The target was a cyclophilin-like protein.

Target sequence: MATRKIKNGTKIKMHFGSKVIPGILNDSEPSRELISRLPYTVQASRYEFDVCGVMDEPLSFGDEDLVPGWKNGDIDFTTQGDYFTILFDNEENCYGEFVNLGVIDCDPSTMASLKGSFDILIELA

Starting minibinder sequence: MSRAERAEELARELKRLGLSPETMVKVVQRRFPEETGIMQVLLVELILKSAGVSSEEIRQGLRRVRAQ

All structures and binding outcomes here were predicted by computer, and none was measured.

## Candidate 1: E45T+R63Y+R66L

After E45T+R63Y+R66L, the binder was predicted to hold the target about as tightly as the starting design did. The pose shifted, and binder Thr45 hydrogen-bonded to target Tyr83 where the glutamate had rested against target Gln80. Replacing the helix 4 arginines removed a salt bridge to target Asp82 and a hydrogen bond to the backbone of target Gly81, while binder Leu66 settled against target Tyr47. Gains and losses may have cancelled, and the start remained the working design.

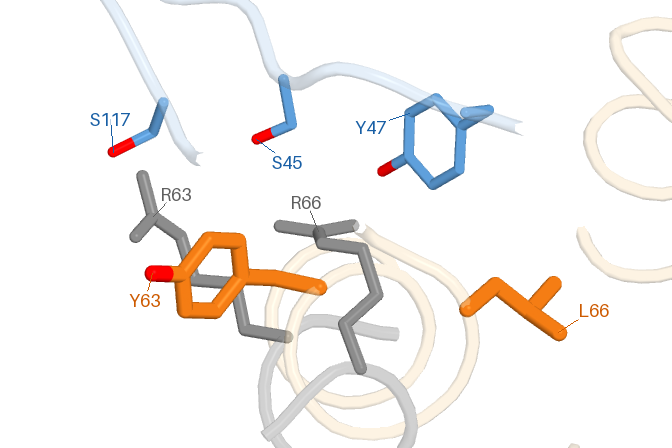
R66L and R63Y with target Ser45, Tyr47 and Ser117, the old binder laid onto the new pose; old side chains are gray, new ones orange and target residues blue. Only one of the repeated predictions is pictured each time, with dashes for its possible hydrogen bonds; the discussion ignores those that don't recur across predictions.

## Candidate 2: L42F+E45L+K49V

The computed effect of L42F+E45L+K49V was unfavorable for binding. On binder helix 3, Leu42 had lain against the target's aromatic Trp70, Tyr95 and Phe98. Binder Glu45 had touched target Gln80, and binder Lys49 had no lasting partner. The candidate could not be placed reliably, so no new contacts explained the decline, but making this stretch more hydrophobic was not enough to help.

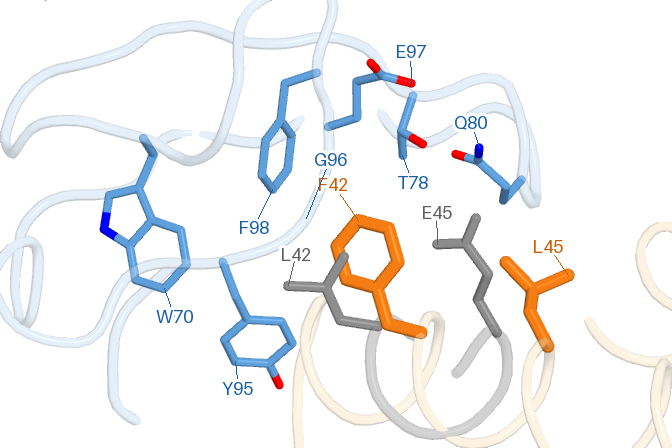
L42F and E45L near target Trp70, Gln80, Tyr95 and Phe98.

## Candidate 3: I38E+K49S+L62F

I38E+K49S+L62F seemed to hurt predicted binding severely, and gave no dependable pose. Binder Ile38, early in helix 3, had been surrounded by target Asp50, Thr78, Tyr83, Thr85, Leu87 and Phe98, with its backbone hydrogen-bonded to Asp50. A glutamate there would bury a negative charge beside an aspartate. That was a plausible cause, although binder Leu62, which had leaned on target Gln80 and Gly81, changed too.

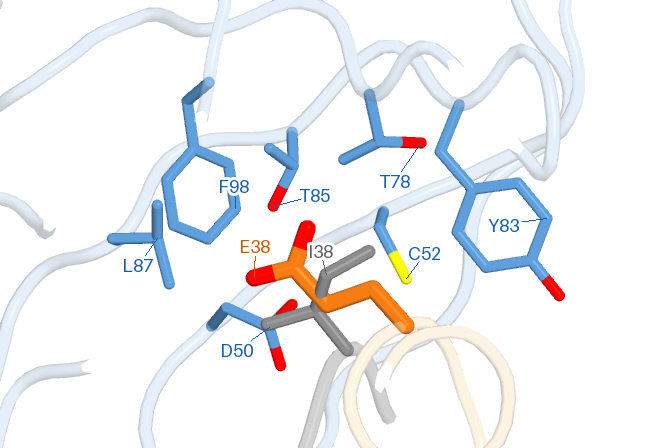
I38E among target Asp50, Tyr83, Thr85, Leu87 and Phe98.

## Candidate 4: M39L+L42F+E45Y

With M39L+L42F+E45Y, the modelled grip on the target was about as tight as the working design's. Binder Leu39 kept target Trp70 but exchanged target Phe49 for Tyr95. Binder Phe42 moved from target Trp70 and Tyr95 to Thr78 and Gly96, retaining Phe98, and binder Tyr45 covered target Gln80 and Gly81. Binder Arg3 and Glu35 gained hydrogen bonds to target Tyr95, while binder Arg63 and Arg66 lost their polar links. The trade appeared even and was not carried forward.

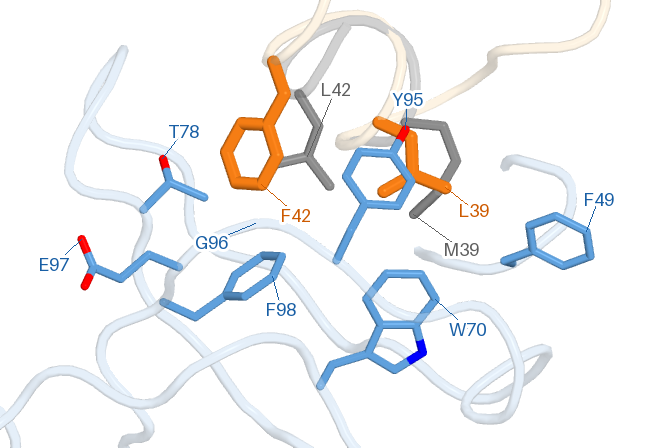
L42F and M39L with target Phe49, Trp70, Thr78, Tyr95 and Phe98.

## Candidate 5: G37I+I38R

For G37I+I38R, the predicted effect on binding was strongly unfavorable, and no trustworthy complex emerged. Binder Gly37, in the loop before helix 3, had only grazed target Tyr47, Asp50 and Cys52, perhaps leaving little room for a branched side chain. Arginine at binder position 38 might have seemed a partner for target Asp50, but its length and charge probably suited the enclosed, partly hydrophobic pocket poorly. Either substitution could have been responsible.

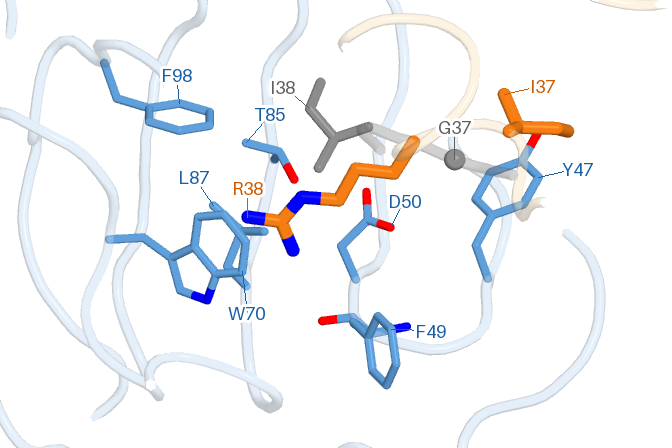
I38R and G37I laid onto the earlier pose, with target Tyr47, Phe49, Asp50, Trp70 and Leu87.

## Candidate 6: I38A+E45H

I38A+E45H appeared to do great harm to computed binding. Alanine brought no charge to binder position 38, but it removed most of the side chain that had reached target Tyr83, Leu87 and Phe98. An underfilled pocket was therefore a reasonable explanation. Without a reliable structure, a contribution from binder His45, at the position facing target Gln80, could not be excluded.

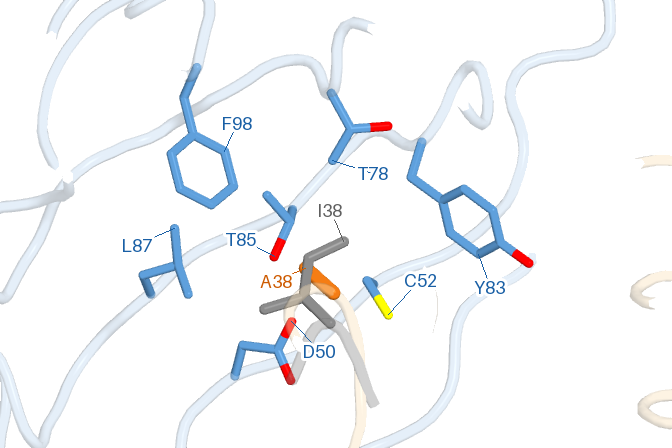
I38A with target Asp50, Cys52, Tyr83, Leu87 and Phe98.

## Candidate 7: G37Y+E45S

After G37Y+E45S, the binder was expected to hold on far more loosely than the working design. Binder Ile38 was intact this time, yet the placement was again uncertain. Glycine permits close approach and backbone angles that other residues find costly, so a tyrosine in this loop may have kept its neighbor from seating. The effect of binder Ser45 was not separated from this.

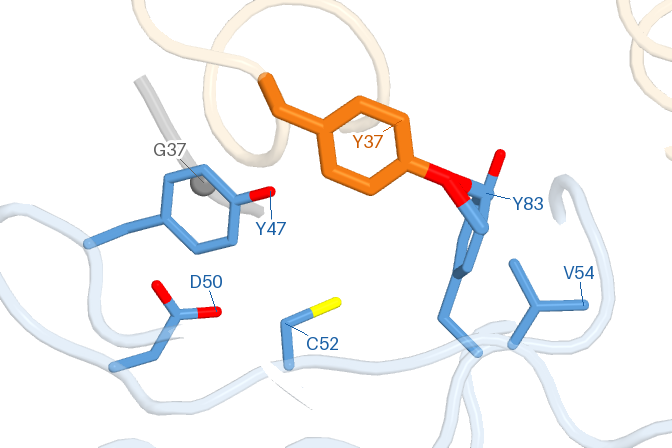
G37Y near target Tyr47, Asp50, Cys52, Val54 and Tyr83.

## Candidate 8: E45N

The predicted effect of E45N was favorable for binding. Binder Asn45 lay against target Gln80 just as the glutamate had, so the contacts did not explain the gain. One possibility was that removing a negative charge helped near a target surface carrying Asp50 and Asp82; another was that a shorter side chain fitted more easily. This candidate became the working design.

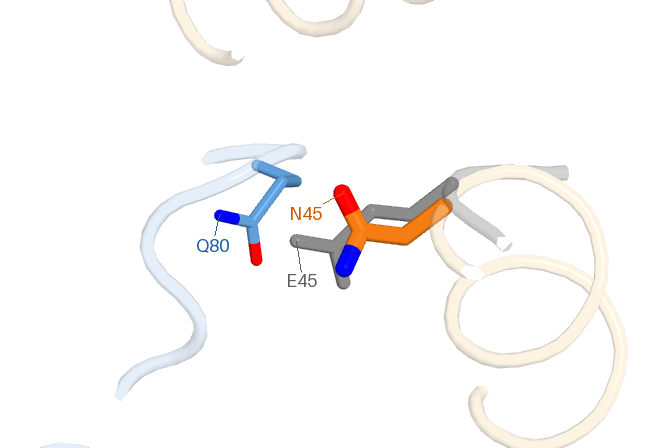
E45N beside target Gln80.

## Candidate 9: T36I+L42R

T36I+L42R seemed to weaken modelled binding greatly, leaving no convincing pose. Binder Thr36 had rested on target Tyr47 from the loop, and binder Leu42 had faced target Trp70, Tyr95 and Phe98. Arginine can stack on aromatic rings, but pulling its charge out of water is expensive. That cost may have dominated here, though the loop substitution could have shared the blame.

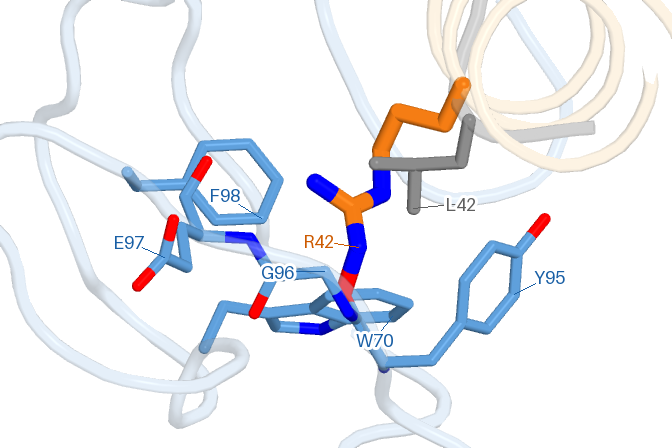
L42R with target Trp70, Tyr95, Glu97 and Phe98.

## Candidate 10: L42V+N45A+R66A

After L42V+N45A+R66A, the binder was predicted to hold the target more tightly than the working design did. Each side chain became smaller. Binder Val42 kept target Tyr95 and Phe98 but gave up Trp70, binder Ala45 still met target Gln80, and binder Ala66 only brushed the surface, without the arginine's hydrogen bond to target Gly81.

Meanwhile, target Tyr95 gained packing from binder Arg3 and Met39 and a hydrogen bond from binder Glu35, as Met39 left target Phe49. The reduced bulk may have let the binder settle around that tyrosine. No single substitution could be credited, and all three entered the working design.

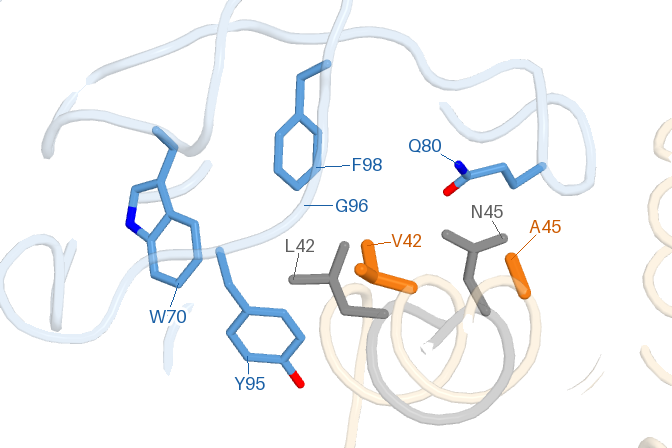
L42V and N45A with target Trp70, Gln80, Tyr95 and Phe98.

## Candidate 11: I38S+M39I+L62Q

The computed effect of I38S+M39I+L62Q was highly unfavorable for binding. Binder Ser38 kept the backbone hydrogen bond to target Asp50 and added hydrogen bonds to target Asp50 and Thr85, but it no longer reached target Thr78, Leu87 or Phe98. Binder Ile39 picked up target Phe49 and Leu87 while losing Phe98, and binder Gln62 scarcely met the target loop that leucine had covered at Gln80 and Gly81. The new polar bonds apparently could not repay the lost hydrophobic packing, perhaps because they merely replaced bonds to water.

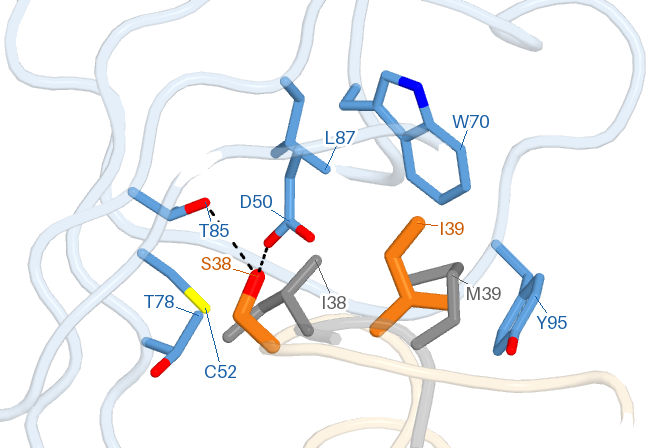
I38S and M39I with target Asp50, Trp70, Thr85, Leu87 and Tyr95.

## Candidate 12: R3L

R3L seemed neutral for predicted binding. From helix 1, binder Arg3 had stretched over to target Tyr95, whereas the shorter leucine made only a glancing contact. Since this substitution came alone, it suggested that the arginine's packing contributed little: a contact in a structure need not be an important one. The working design kept Arg3.

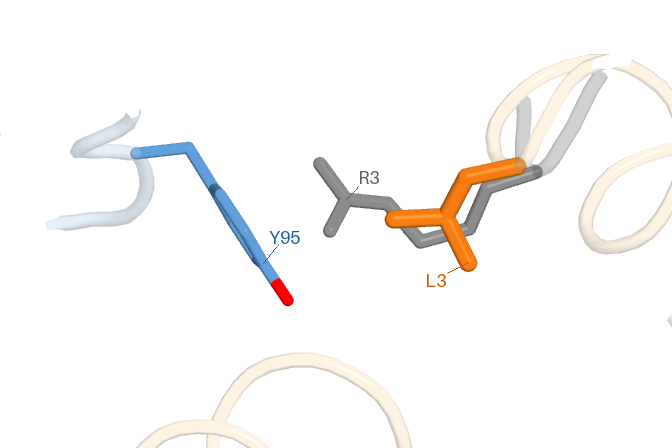
R3L beside target Tyr95.

## Candidate 13: M39Q+R59T

With M39Q+R59T, the modelled hold on the target was tighter than the working design's. Binder Met39 had lain against target Trp70, Tyr95 and Phe98. Glutamine stayed on Trp70 and added a hydrogen bond to target Asn90 and a backbone hydrogen bond with target Tyr95.

On helix 4, binder Thr59 traded the arginine's salt bridge with target Asp82 for packing and a hydrogen bond at the backbone of target Gly81. Binder Ser55 and Ile58 also came into contact with target Gln80, suggesting that the shorter residue let the helix approach this loop. Both substitutions passed into the working design, their separate shares unresolved.

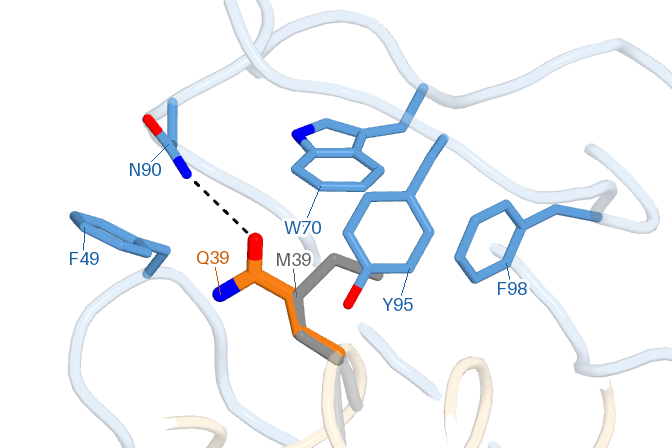
M39Q with target Phe49, Trp70, Asn90, Tyr95 and Phe98.

## Candidate 14: G37S

For G37S, the expected effect on binding was strongly unfavorable. The glycine's light touches on target Tyr47, Asp50 and Cys52 gave way to a serine with no stable partner, and the pose moved. Binder Ile38 lost target Cys52, while binder Gln39 and Ser55 lost their hydrogen bonds to target Asn90 and Gln80, respectively. That so small a side chain did this alone implied a need for glycine's compactness or backbone freedom, consistent with the isoleucine and tyrosine candidates.

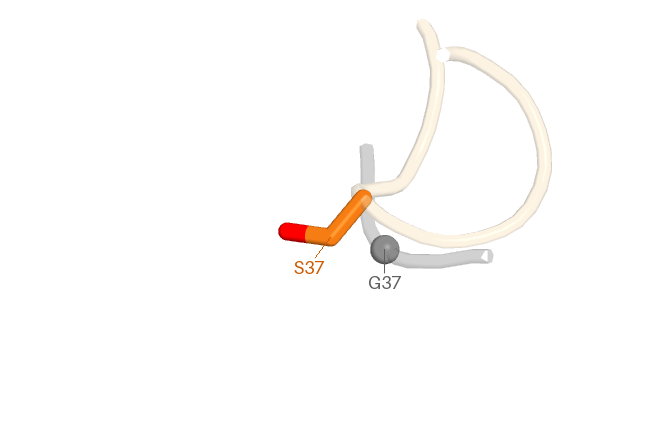
G37S with the old binder laid onto the new pose and no target residue near enough to draw.

## Candidate 15: R3V+Q39M

R3V+Q39M appeared to leave computed binding about where it was. Binder Val3 lost touch with target Tyr95, and binder Glu35 lost its hydrogen bond there. The restored binder Met39 exchanged glutamine's hydrogen bonds for packing across target Trp70, Tyr95 and Phe98. Either residue thus seemed serviceable at position 39, hinting that R59T mattered more in candidate 13, although it was never tested alone. The working design was unchanged.

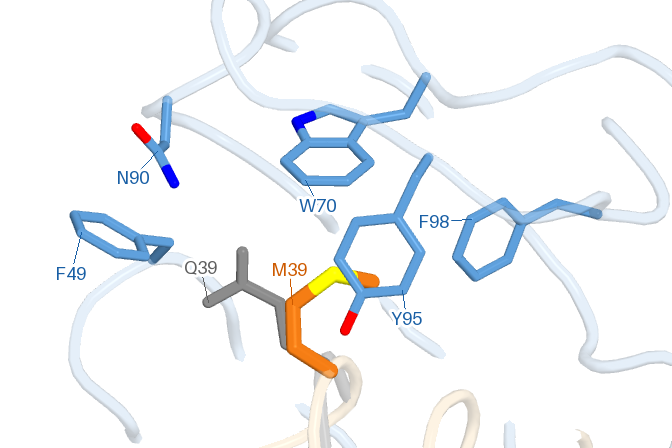
Q39M with target Phe49, Trp70, Asn90, Tyr95 and Phe98.

## Candidate 16: G37M+I38Y+Q39W

After G37M+I38Y+Q39W, the binder was predicted to hold on far more loosely than the working design, with no credible pose. Three consecutive binder residues had grown: the loop glycine, the pocket isoleucine and the glutamine beside target Trp70 and Asn90. Crowding was a likely cause. However, losing the glycine alone had already been very damaging, so this result said little about either aromatic residue.

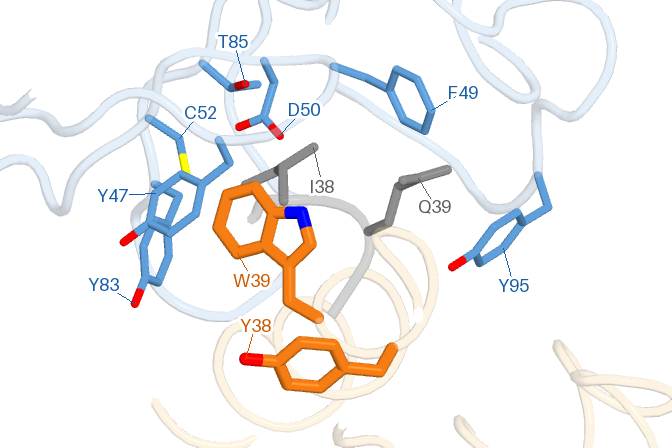
I38Y and Q39W laid onto the earlier pose, with target Tyr47, Phe49, Asp50, Tyr83 and Tyr95.

## Candidate 17: R3F+I58G+R63L

The modelled effect of R3F+I58G+R63L was very unfavorable for binding, and the new contacts could not be established. Binder Ile58 had rested on target Gln80, while binder Arg63 had touched target Val54, hydrogen-bonded to the backbone of target Met55 and paired with target Asp82. Leucine could not supply those polar bonds, and glycine may have destabilized helix 4. Binder positions 3 and 63 had changed before without net loss, which cast some suspicion on I58G without isolating it.

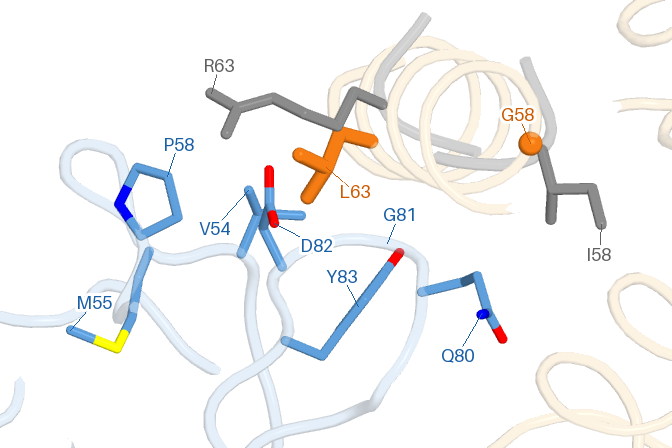
R63L and I58G laid onto the earlier pose, with target Val54, Met55, Gln80 and Asp82.

## What the predictions favored

Candidate 13 ranked best overall, with predicted binding far better than the start's and a confidently modelled interface. It differed from the start by M39Q+L42V+E45A+R59T+R66A.

Final sequence: MSRAERAEELARELKRLGLSPETMVKVVQRRFPEETGIQQVVLVALILKSAGVSSEEITQGLRRVAAQ

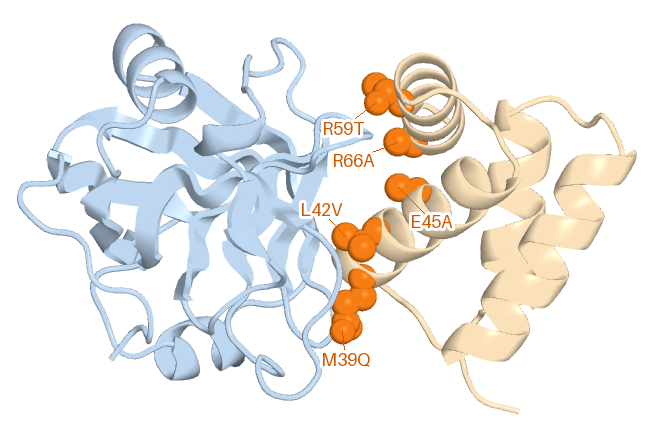
The whole final complex, with the target pale blue, the binder pale orange and side chains that differ from the start as orange spheres.

Above all, the predictions favored glycine at binder position 37 followed by isoleucine at 38, which filled the pocket on the target's strands and made a backbone hydrogen bond to target Asp50. Every candidate that altered either ranked far lower, although only the glycine was tested alone.

Against the target's aromatic patch of Trp70, Tyr95 and Phe98, they favored glutamine or methionine at binder position 39 and a modest hydrophobic residue such as valine at 42. Facing the target loop from Gln80 to Asp82, the better designs had a small, uncharged residue at binder position 45. The best also presented binder Ser55 and Thr59 for hydrogen bonds, Ile58 and Leu62 for packing, and Arg63 for a salt bridge. Arginine seemed dispensable at binder positions 3 and 66.

The predictions argued against any side chain at binder position 37 and, less directly, against charged, small or bulky replacements at 38, arginine at 42, glutamate at 45 and glycine at 58.